Scientist: How does an antibody grip a hydrophobic patch ringed by both positive and negative charges? That is the problem at this site on a dinitrogenase iron-molybdenum cofactor biosynthesis protein from Eubacteriales.

The target is: MTYRVALASSDGIVVNRHFGKSEKFQIYEVNDEHEAKFIEERENTPSCQEFEHSEEALLKTIKVIKDCRVVFVSRIGAGAYDELRRHGIEAFEMVREVNEIIEKLKKTNIKYLS

The starting antibody Fv is: VH: EVQLQQSGPELVKPGASVKMSCKASGYTFIRASMHWVKQKPGQGLEWIGYIFPGFDLTKYNEKFKGKATLTSDKSSSTAYMELSSLTSEDSAVYYCARNNALDYWGQGTLVTVSA VL: DIVMTQSPATLSVTPGDRVSLSCRASQSIDDDLHWYRQKSHESPRLLIKYASERASGIPSRFSGSGSGSDFTLSINSVEPEDVGVYYCQNSYSLPMTFGSGTKLEIK

Predicted complex (target, then binder):
Amino acid sequence: MTYRVALASSDGIVVNRHFGKSEKFQIYEVNDEHEAKFIEERENTPSCQEFEHSEEALLKTIKVIKDCRVVFVSRIGAGAYDELRRHGIEAFEMVREVNEIIEKLKKTNIKYLS
Amino acid sequence: EVQLQQSGPELVKPGASVKMSCKASGYTFIRASMHWVKQKPGQGLEWIGYIFPGFDLTKYNEKFKGKATLTSDKSSSTAYMELSSLTSEDSAVYYCARNNALDYWGQGTLVTVSA
Amino acid sequence: DIVMTQSPATLSVTPGDRVSLSCRASQSIDDDLHWYRQKSHESPRLLIKYASERASGIPSRFSGSGSGSDFTLSINSVEPEDVGVYYCQNSYSLPMTFGSGTKLEIK
């Protein structure tokens, strides 16, 4: 099974952005051969701004990564987390290097993530 | 409700090791990071590191590499910390706390290193 | 490592006073700043997360403000149960770091 992973990162090196403030997502693809490859960096208009974000802005951000099974962020609110799950996307909060997450995913059965 | 229950106090000799536990309930253990924090008596707080049980991912404060080892048991929803080669500088209360914002804390495990 | 500097080290107040506790980061940490209170012989308790969000069950007299590198915890009418040590903490980058604390005392 092949699946896609989104990582909220300002520099492509560290997961360091909370979901609602992320301007960029790194997209990787993981396959049945325990291989991973970088696909692209996707641009996003942040859904969480100076005042409270709208549901419409949240759904727009989710559309950017709708083809992904999981997303890694430094922070995510309960509302956004629930909405991502409704779209089949599991969110995980952590601050650490992108490459270390990807290397671990190559060794992880995705079924244990849900 | 989220609860973090830590193992009881430890009195140990210099040079020994100690392993303490933090049992989680009230949330999905594998989906949140578990952090460990040191507090020497009358002193401030010092971050040791975290484990993310869903991925078996650990990250350590460089100061604690070689001193602390973080593990977890997903089936029992329990995080563990082992401290090795104990000295008097390791005498402290050790807390587990959930998530990056440390939104829930255990009650602490007192470790006393005494000859 | 990001250094978190808290001031004052000790604050002695009368119940009903409005107080402000300062926390400054050695570099910008956006709003990834959290405030805890630790009462004597207890675990720390989260008061404010992400600079300004009050944690569940925290009285409205507590509020947080700031972003970037300068942050303030405000208590708009101090009560006797507010005695304790207040810590700020950075979660922007690793290692996570705490300030040295501000001790709040009642005169």

Colleague: Every structure and binding change here comes from computation, not measurement. Numbering runs sequentially along each chain, and antibody residues are marked heavy or light.

Scientist: The first trial changes heavy F to Y at position 52, heavy A to D at position 101 and light Y to G at position 92. What happens?

Colleague: It is a predicted gain and becomes the working design. Either ring at heavy 52 rests against target F92 and M94, heavy 101 has no stable contact, and light 92 gives up a faint touch on target V95. These contacts don't explain the gain.

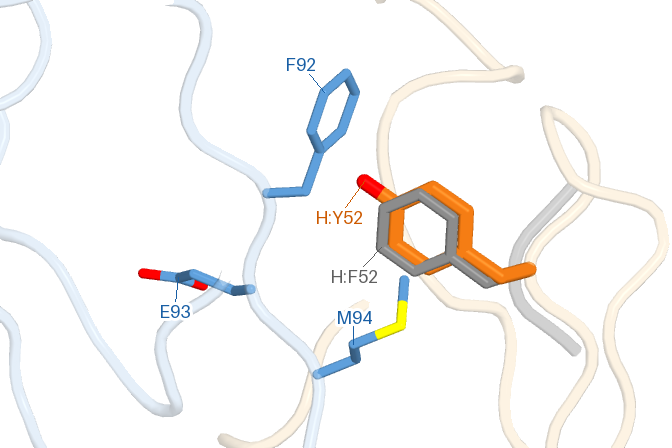
Heavy F to Y at position 52 near target F92 and M94, with the old side chain gray, the new orange and the target blue. The close-ups each come from a single predicted structure, whose polar contacts are dashed; the text goes by what most predictions agree on, which may be fewer bonds.

Scientist: What about heavy Y to M at position 50, Y to F at 52 and F to I at 55?

Colleague: That ranks far lower, with no reliable placement on the target. Heavy Y50 normally hydrogen-bonds to target R96 and the V95 backbone, while heavy F55 nestles among hydrophobic target residues, including F72, F92 and M94. Losing either could matter.

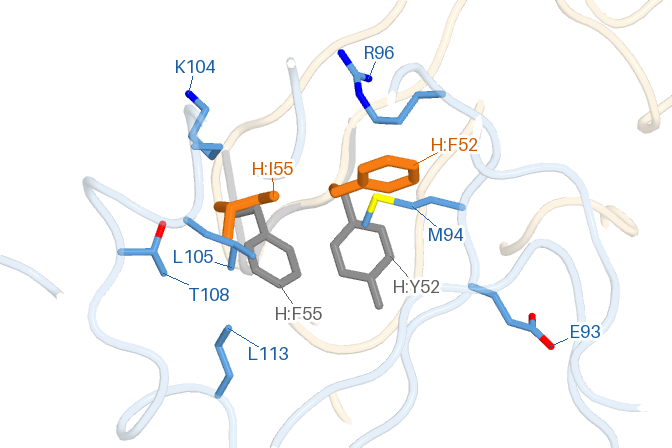
Heavy F to I at 55 and Y to F at 52, overlaid on the earlier pose near target M94 and L113.

Scientist: And heavy L to I at position 57, T to G at 58 and N to R at 100, with light L to M at 94?

Colleague: Computed binding goes down sharply, leaving the new contacts uncertain. In the working design, heavy L57 lies against target M94, R96 and K104, and heavy N100 hydrogen-bonds to the target S74 backbone. Arginine may be too long there.

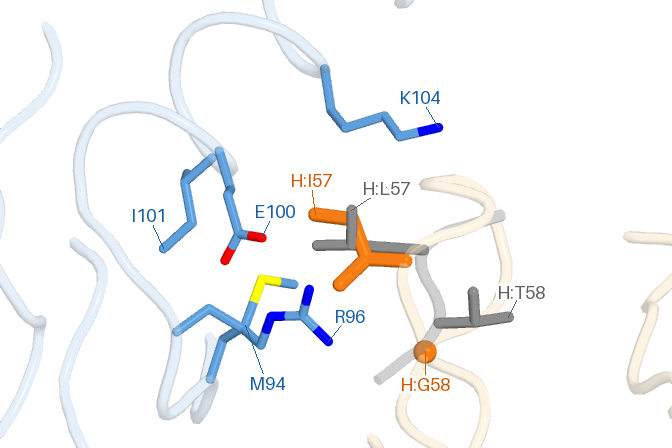
Heavy L to I at 57 and T to G at 58, near target M94, R96 and K104.

Scientist: Heavy Y to F at position 50, with light D to W at 31 and L to I at 94?

Colleague: A large predicted loss, without a dependable structure. Phenylalanine lacks heavy Y50's hydrogen-bonding hydroxyl, and tryptophan cannot replace light D31's salt bridges to target K21 and R75.

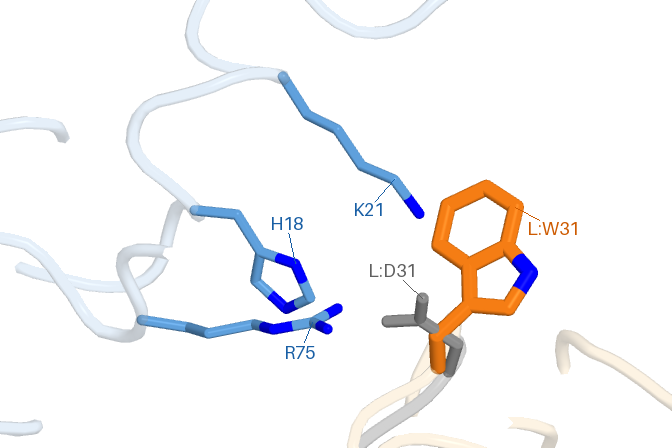
Light D to W at 31, overlaid on the earlier pose near target K21 and R75.

Scientist: How about heavy F to I at position 55, with light E to Q at 53 and L to M at 94?

Colleague: It scores far below the working design and cannot be placed reliably. Isoleucine may underfill heavy F55's hydrophobic niche, and glutamine removes the charge pairing light E53 with target R75.

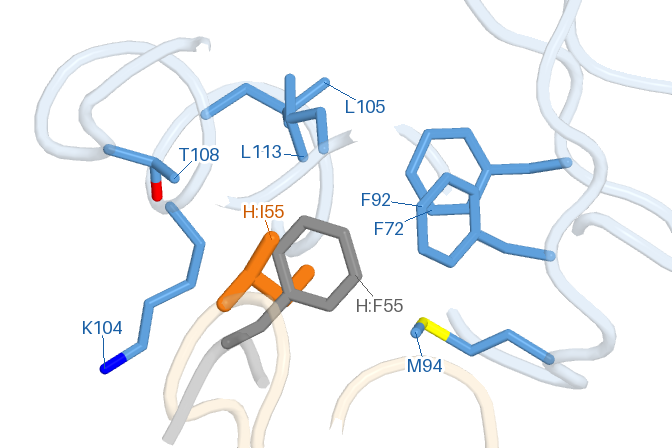
Heavy F to I at 55, among target F72, F92 and M94.

Scientist: Heavy R to H at position 31 and T to Q at 58?

Colleague: The pair is predicted to diminish binding greatly, and its geometry is unresolved. Heavy R31 forms a salt bridge with target E90, hydrogen-bonds to Y81 and leans on F92. Histidine, shorter and mostly neutral, probably cannot do all that.

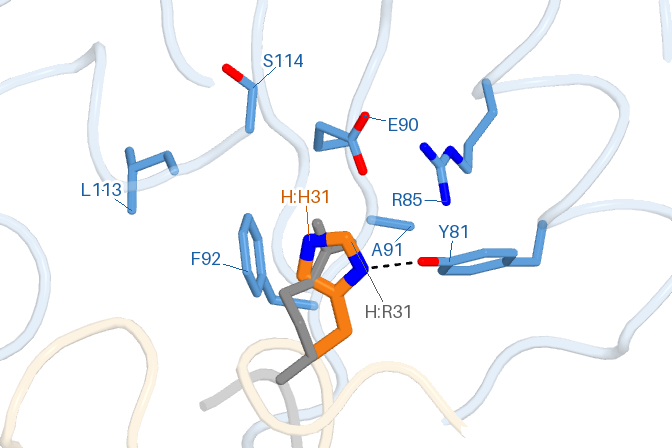
Heavy R to H at 31, near target Y81, E90 and F92.

Scientist: What of heavy D to S at position 56, with light D to E at 31 and Y to F at 50?

Colleague: It ranks much lower, with no trustworthy arrangement. Beforehand, heavy D56's backbone bonds to target K104, and light D31 and Y50 both meet target R75. The light mutations are conservative, so reach or a hydroxyl may matter, but the cause is unclear.

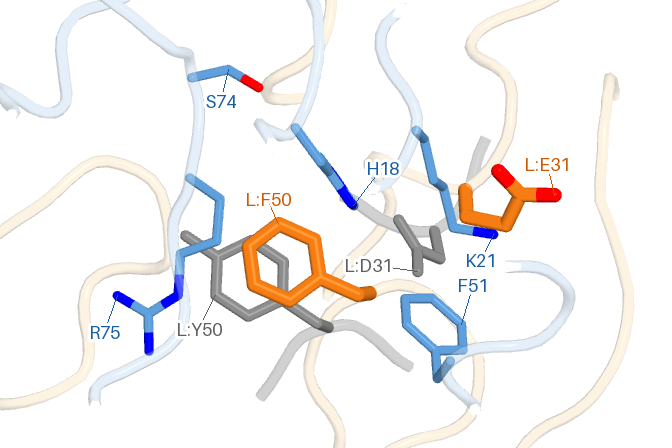
Light Y to F at 50 and D to E at 31, near target K21 and R75.

Scientist: Heavy T to N at position 28 and light D to S at 32?

Colleague: Computed binding goes up, and both mutations join the working design. Heavy 28 makes no lasting contact either way. Light 32 loses its hydrogen bond to target H18, and heavy Y50 loses its bond to target R96, so the contacts leave this unexplained.

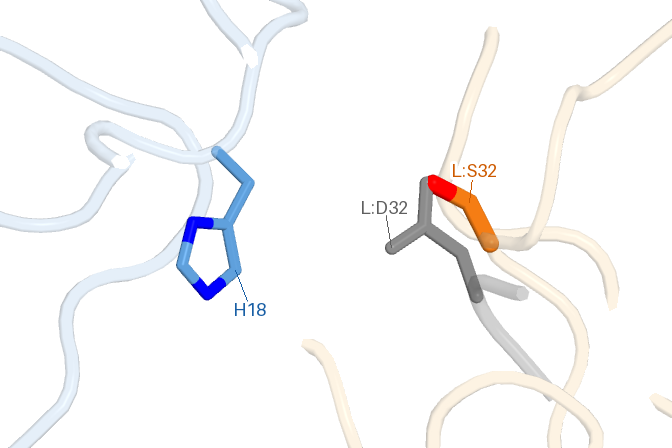
Light D to S at 32, beside target H18.

Scientist: Suppose heavy Y goes to F at position 52, and light S to D at 32?

Colleague: That is a predicted loss. Both rings contact target F92 and M94, while the restored aspartate only grazes target N16. At least one of heavy Y52 and light S32 seems useful, so both stay.

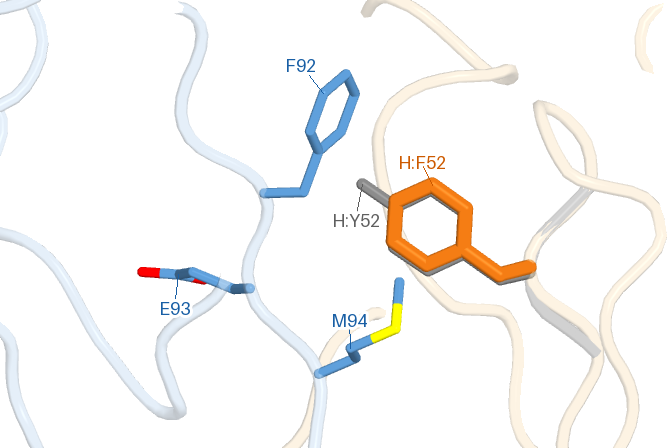
Heavy Y to F at 52, beside target F92 and M94.

Scientist: Heavy R to Q at position 31 and Y to F at 52, with light L to F at 94?

Colleague: This scores far below the working design, and its contacts cannot be read. Glutamine lacks the charge to pair with target E90, and a ring at light 94 might crowd target V95, where leucine fits.

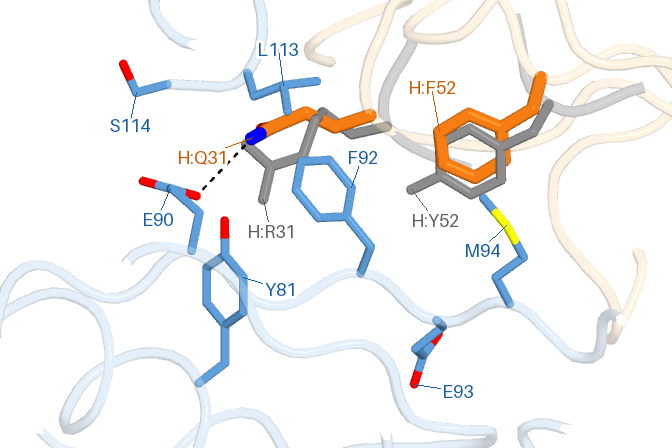
Heavy R to Q at 31 and Y to F at 52, near target E90, F92 and M94.

Scientist: And heavy I to L at position 30 and S to A at 33, with light S to D at 52 and M to L at 96?

Colleague: Together they are predicted to boost binding, and all carry forward. Light 52, previously unengaged, gains a salt bridge to target K21. Heavy 30 lets go of target L113, light 96 loosens on target V95, and heavy 33 stays out of contact. Meanwhile, heavy Y50 regains target R96, and heavy F55 shifts from target L105 and T108 toward K104. The new charge pair plausibly helps, but it isn't isolated.

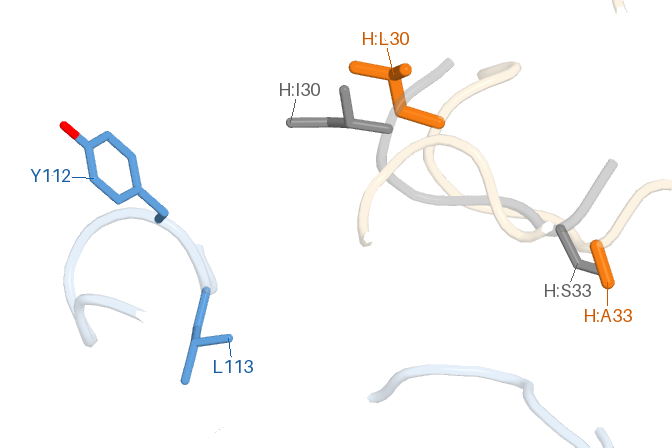
Heavy I to L at 30 and S to A at 33, near target Y112 and L113.

Scientist: Heavy R to K at position 31 and N to L at 100?

Colleague: Computed binding goes down steeply, with no settled fit. Lysine keeps the charge but lacks arginine's flat, hydrogen-bonding head, and leucine's side chain cannot bond to the target S74 backbone. Either could be responsible.

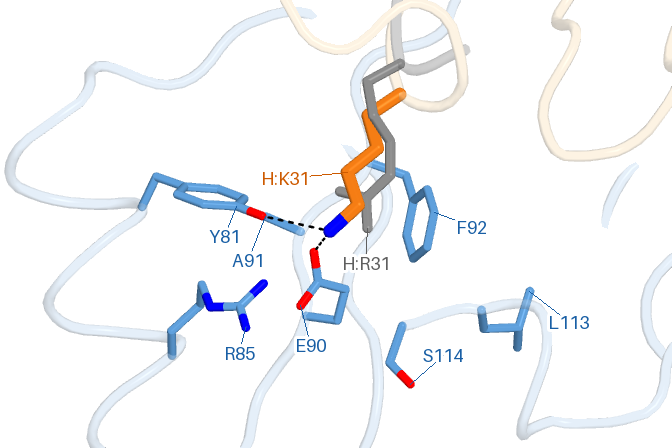
Heavy R to K at 31, near target Y81, E90 and F92.

Scientist: What about light D to N at position 30 and S to Y at 91?

Colleague: The predicted loss is large, and the placement doubtful. Light D30 hydrogen-bonds to target S10, while light S91 just brushes target N16 and V95. Tyrosine may need more room than that position offers.

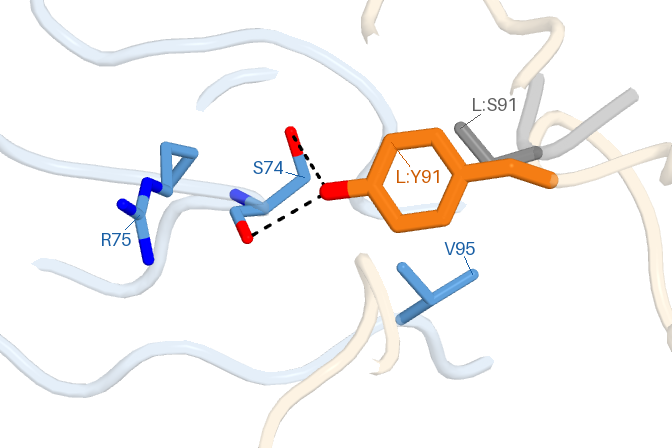
Light S to Y at 91, near target S74, R75 and V95.

Scientist: Heavy R to Y at position 31 and L to F at 57, with light L to Y at 94?

Colleague: It ranks far lower and yields no credible complex. The charge facing target E90 disappears, and rings may be too bulky to replace the leucines lying against target M94, V95 and R96.

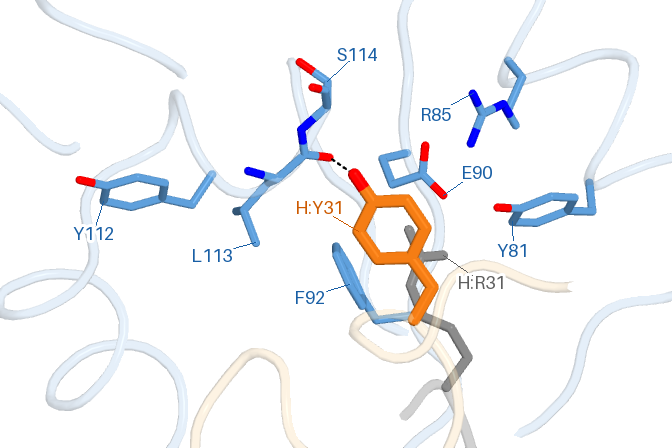
Heavy R to Y at 31, near target Y81, E90 and F92.

Scientist: Heavy Y to R at position 50 and K to R at 59, with light L to K at 96?

Colleague: These are predicted to diminish binding severely, with the new contacts unknown. Heavy K59 already pairs with target E97 and E100. The other mutations add positive charge near target V95 and R96, where burial or repulsion could be costly.

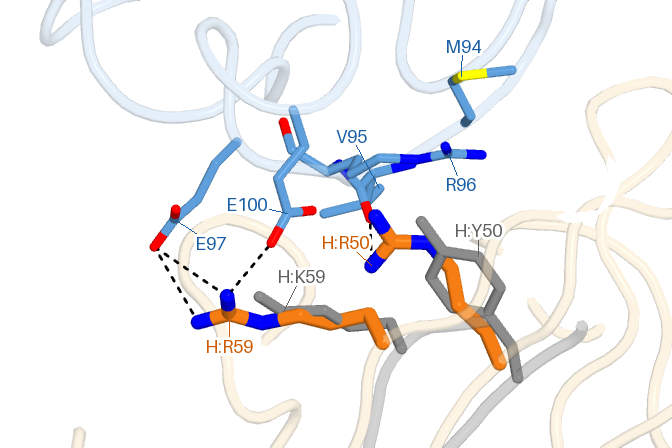
Heavy Y to R at 50 and K to R at 59, near target R96, E97 and E100.

Scientist: Which design comes out best overall?

Colleague: The one carrying the first, eighth and eleventh trials' mutations. It ranks far higher than the start, with moderate confidence in its modelled interface. Heavy D101 now forms a salt bridge with target R75, and light S32 and G92 hydrogen-bond to target N16.

Its sequence is: VH: EVQLQQSGPELVKPGASVKMSCKASGYNFLRAAMHWVKQKPGQGLEWIGYIYPGFDLTKYNEKFKGKATLTSDKSSSTAYMELSSLTSEDSAVYYCARNNDLDYWGQGTLVTVSA VL: DIVMTQSPATLSVTPGDRVSLSCRASQSIDDSLHWYRQKSHESPRLLIKYADERASGIPSRFSGSGSGSDFTLSINSVEPEDVGVYYCQNSGSLPLTFGSGTKLEIK

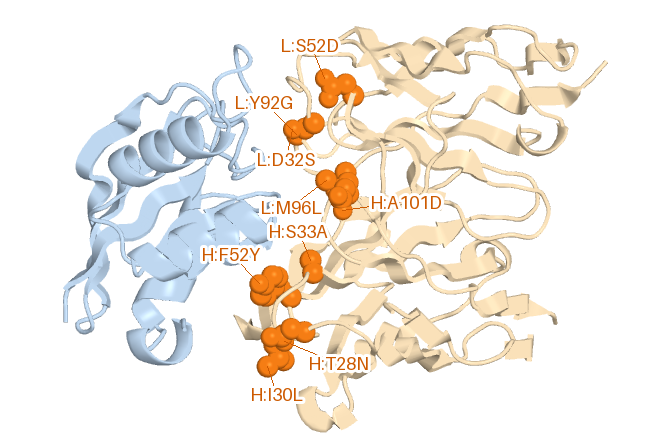
The final complex, with the target pale blue, the binder pale orange and side chains differing from the start as orange spheres.

Scientist: So what does this target want from a binder?

Colleague: The predictions favor aromatic heavy Y52 and F55, with aliphatic heavy L57, over the patch around target M94, and light L94 against target V95. They favor hydrogen-bonding side chains at heavy Y50 and N100 to meet the target's backbone.

Around that core, they favor matched charges: arginine at heavy 31 for target E90, lysine at heavy 59 for target E97 and E100, and aspartates at light 31, light 52 and heavy 101 for the cluster of target R17, K21 and R75.

They disfavor combinations that replace heavy R31 or Y50, shrink heavy F55, enlarge light 91 or 94, or add positive charge near target V95. Since every trial combines mutations, each individual preference remains an inference.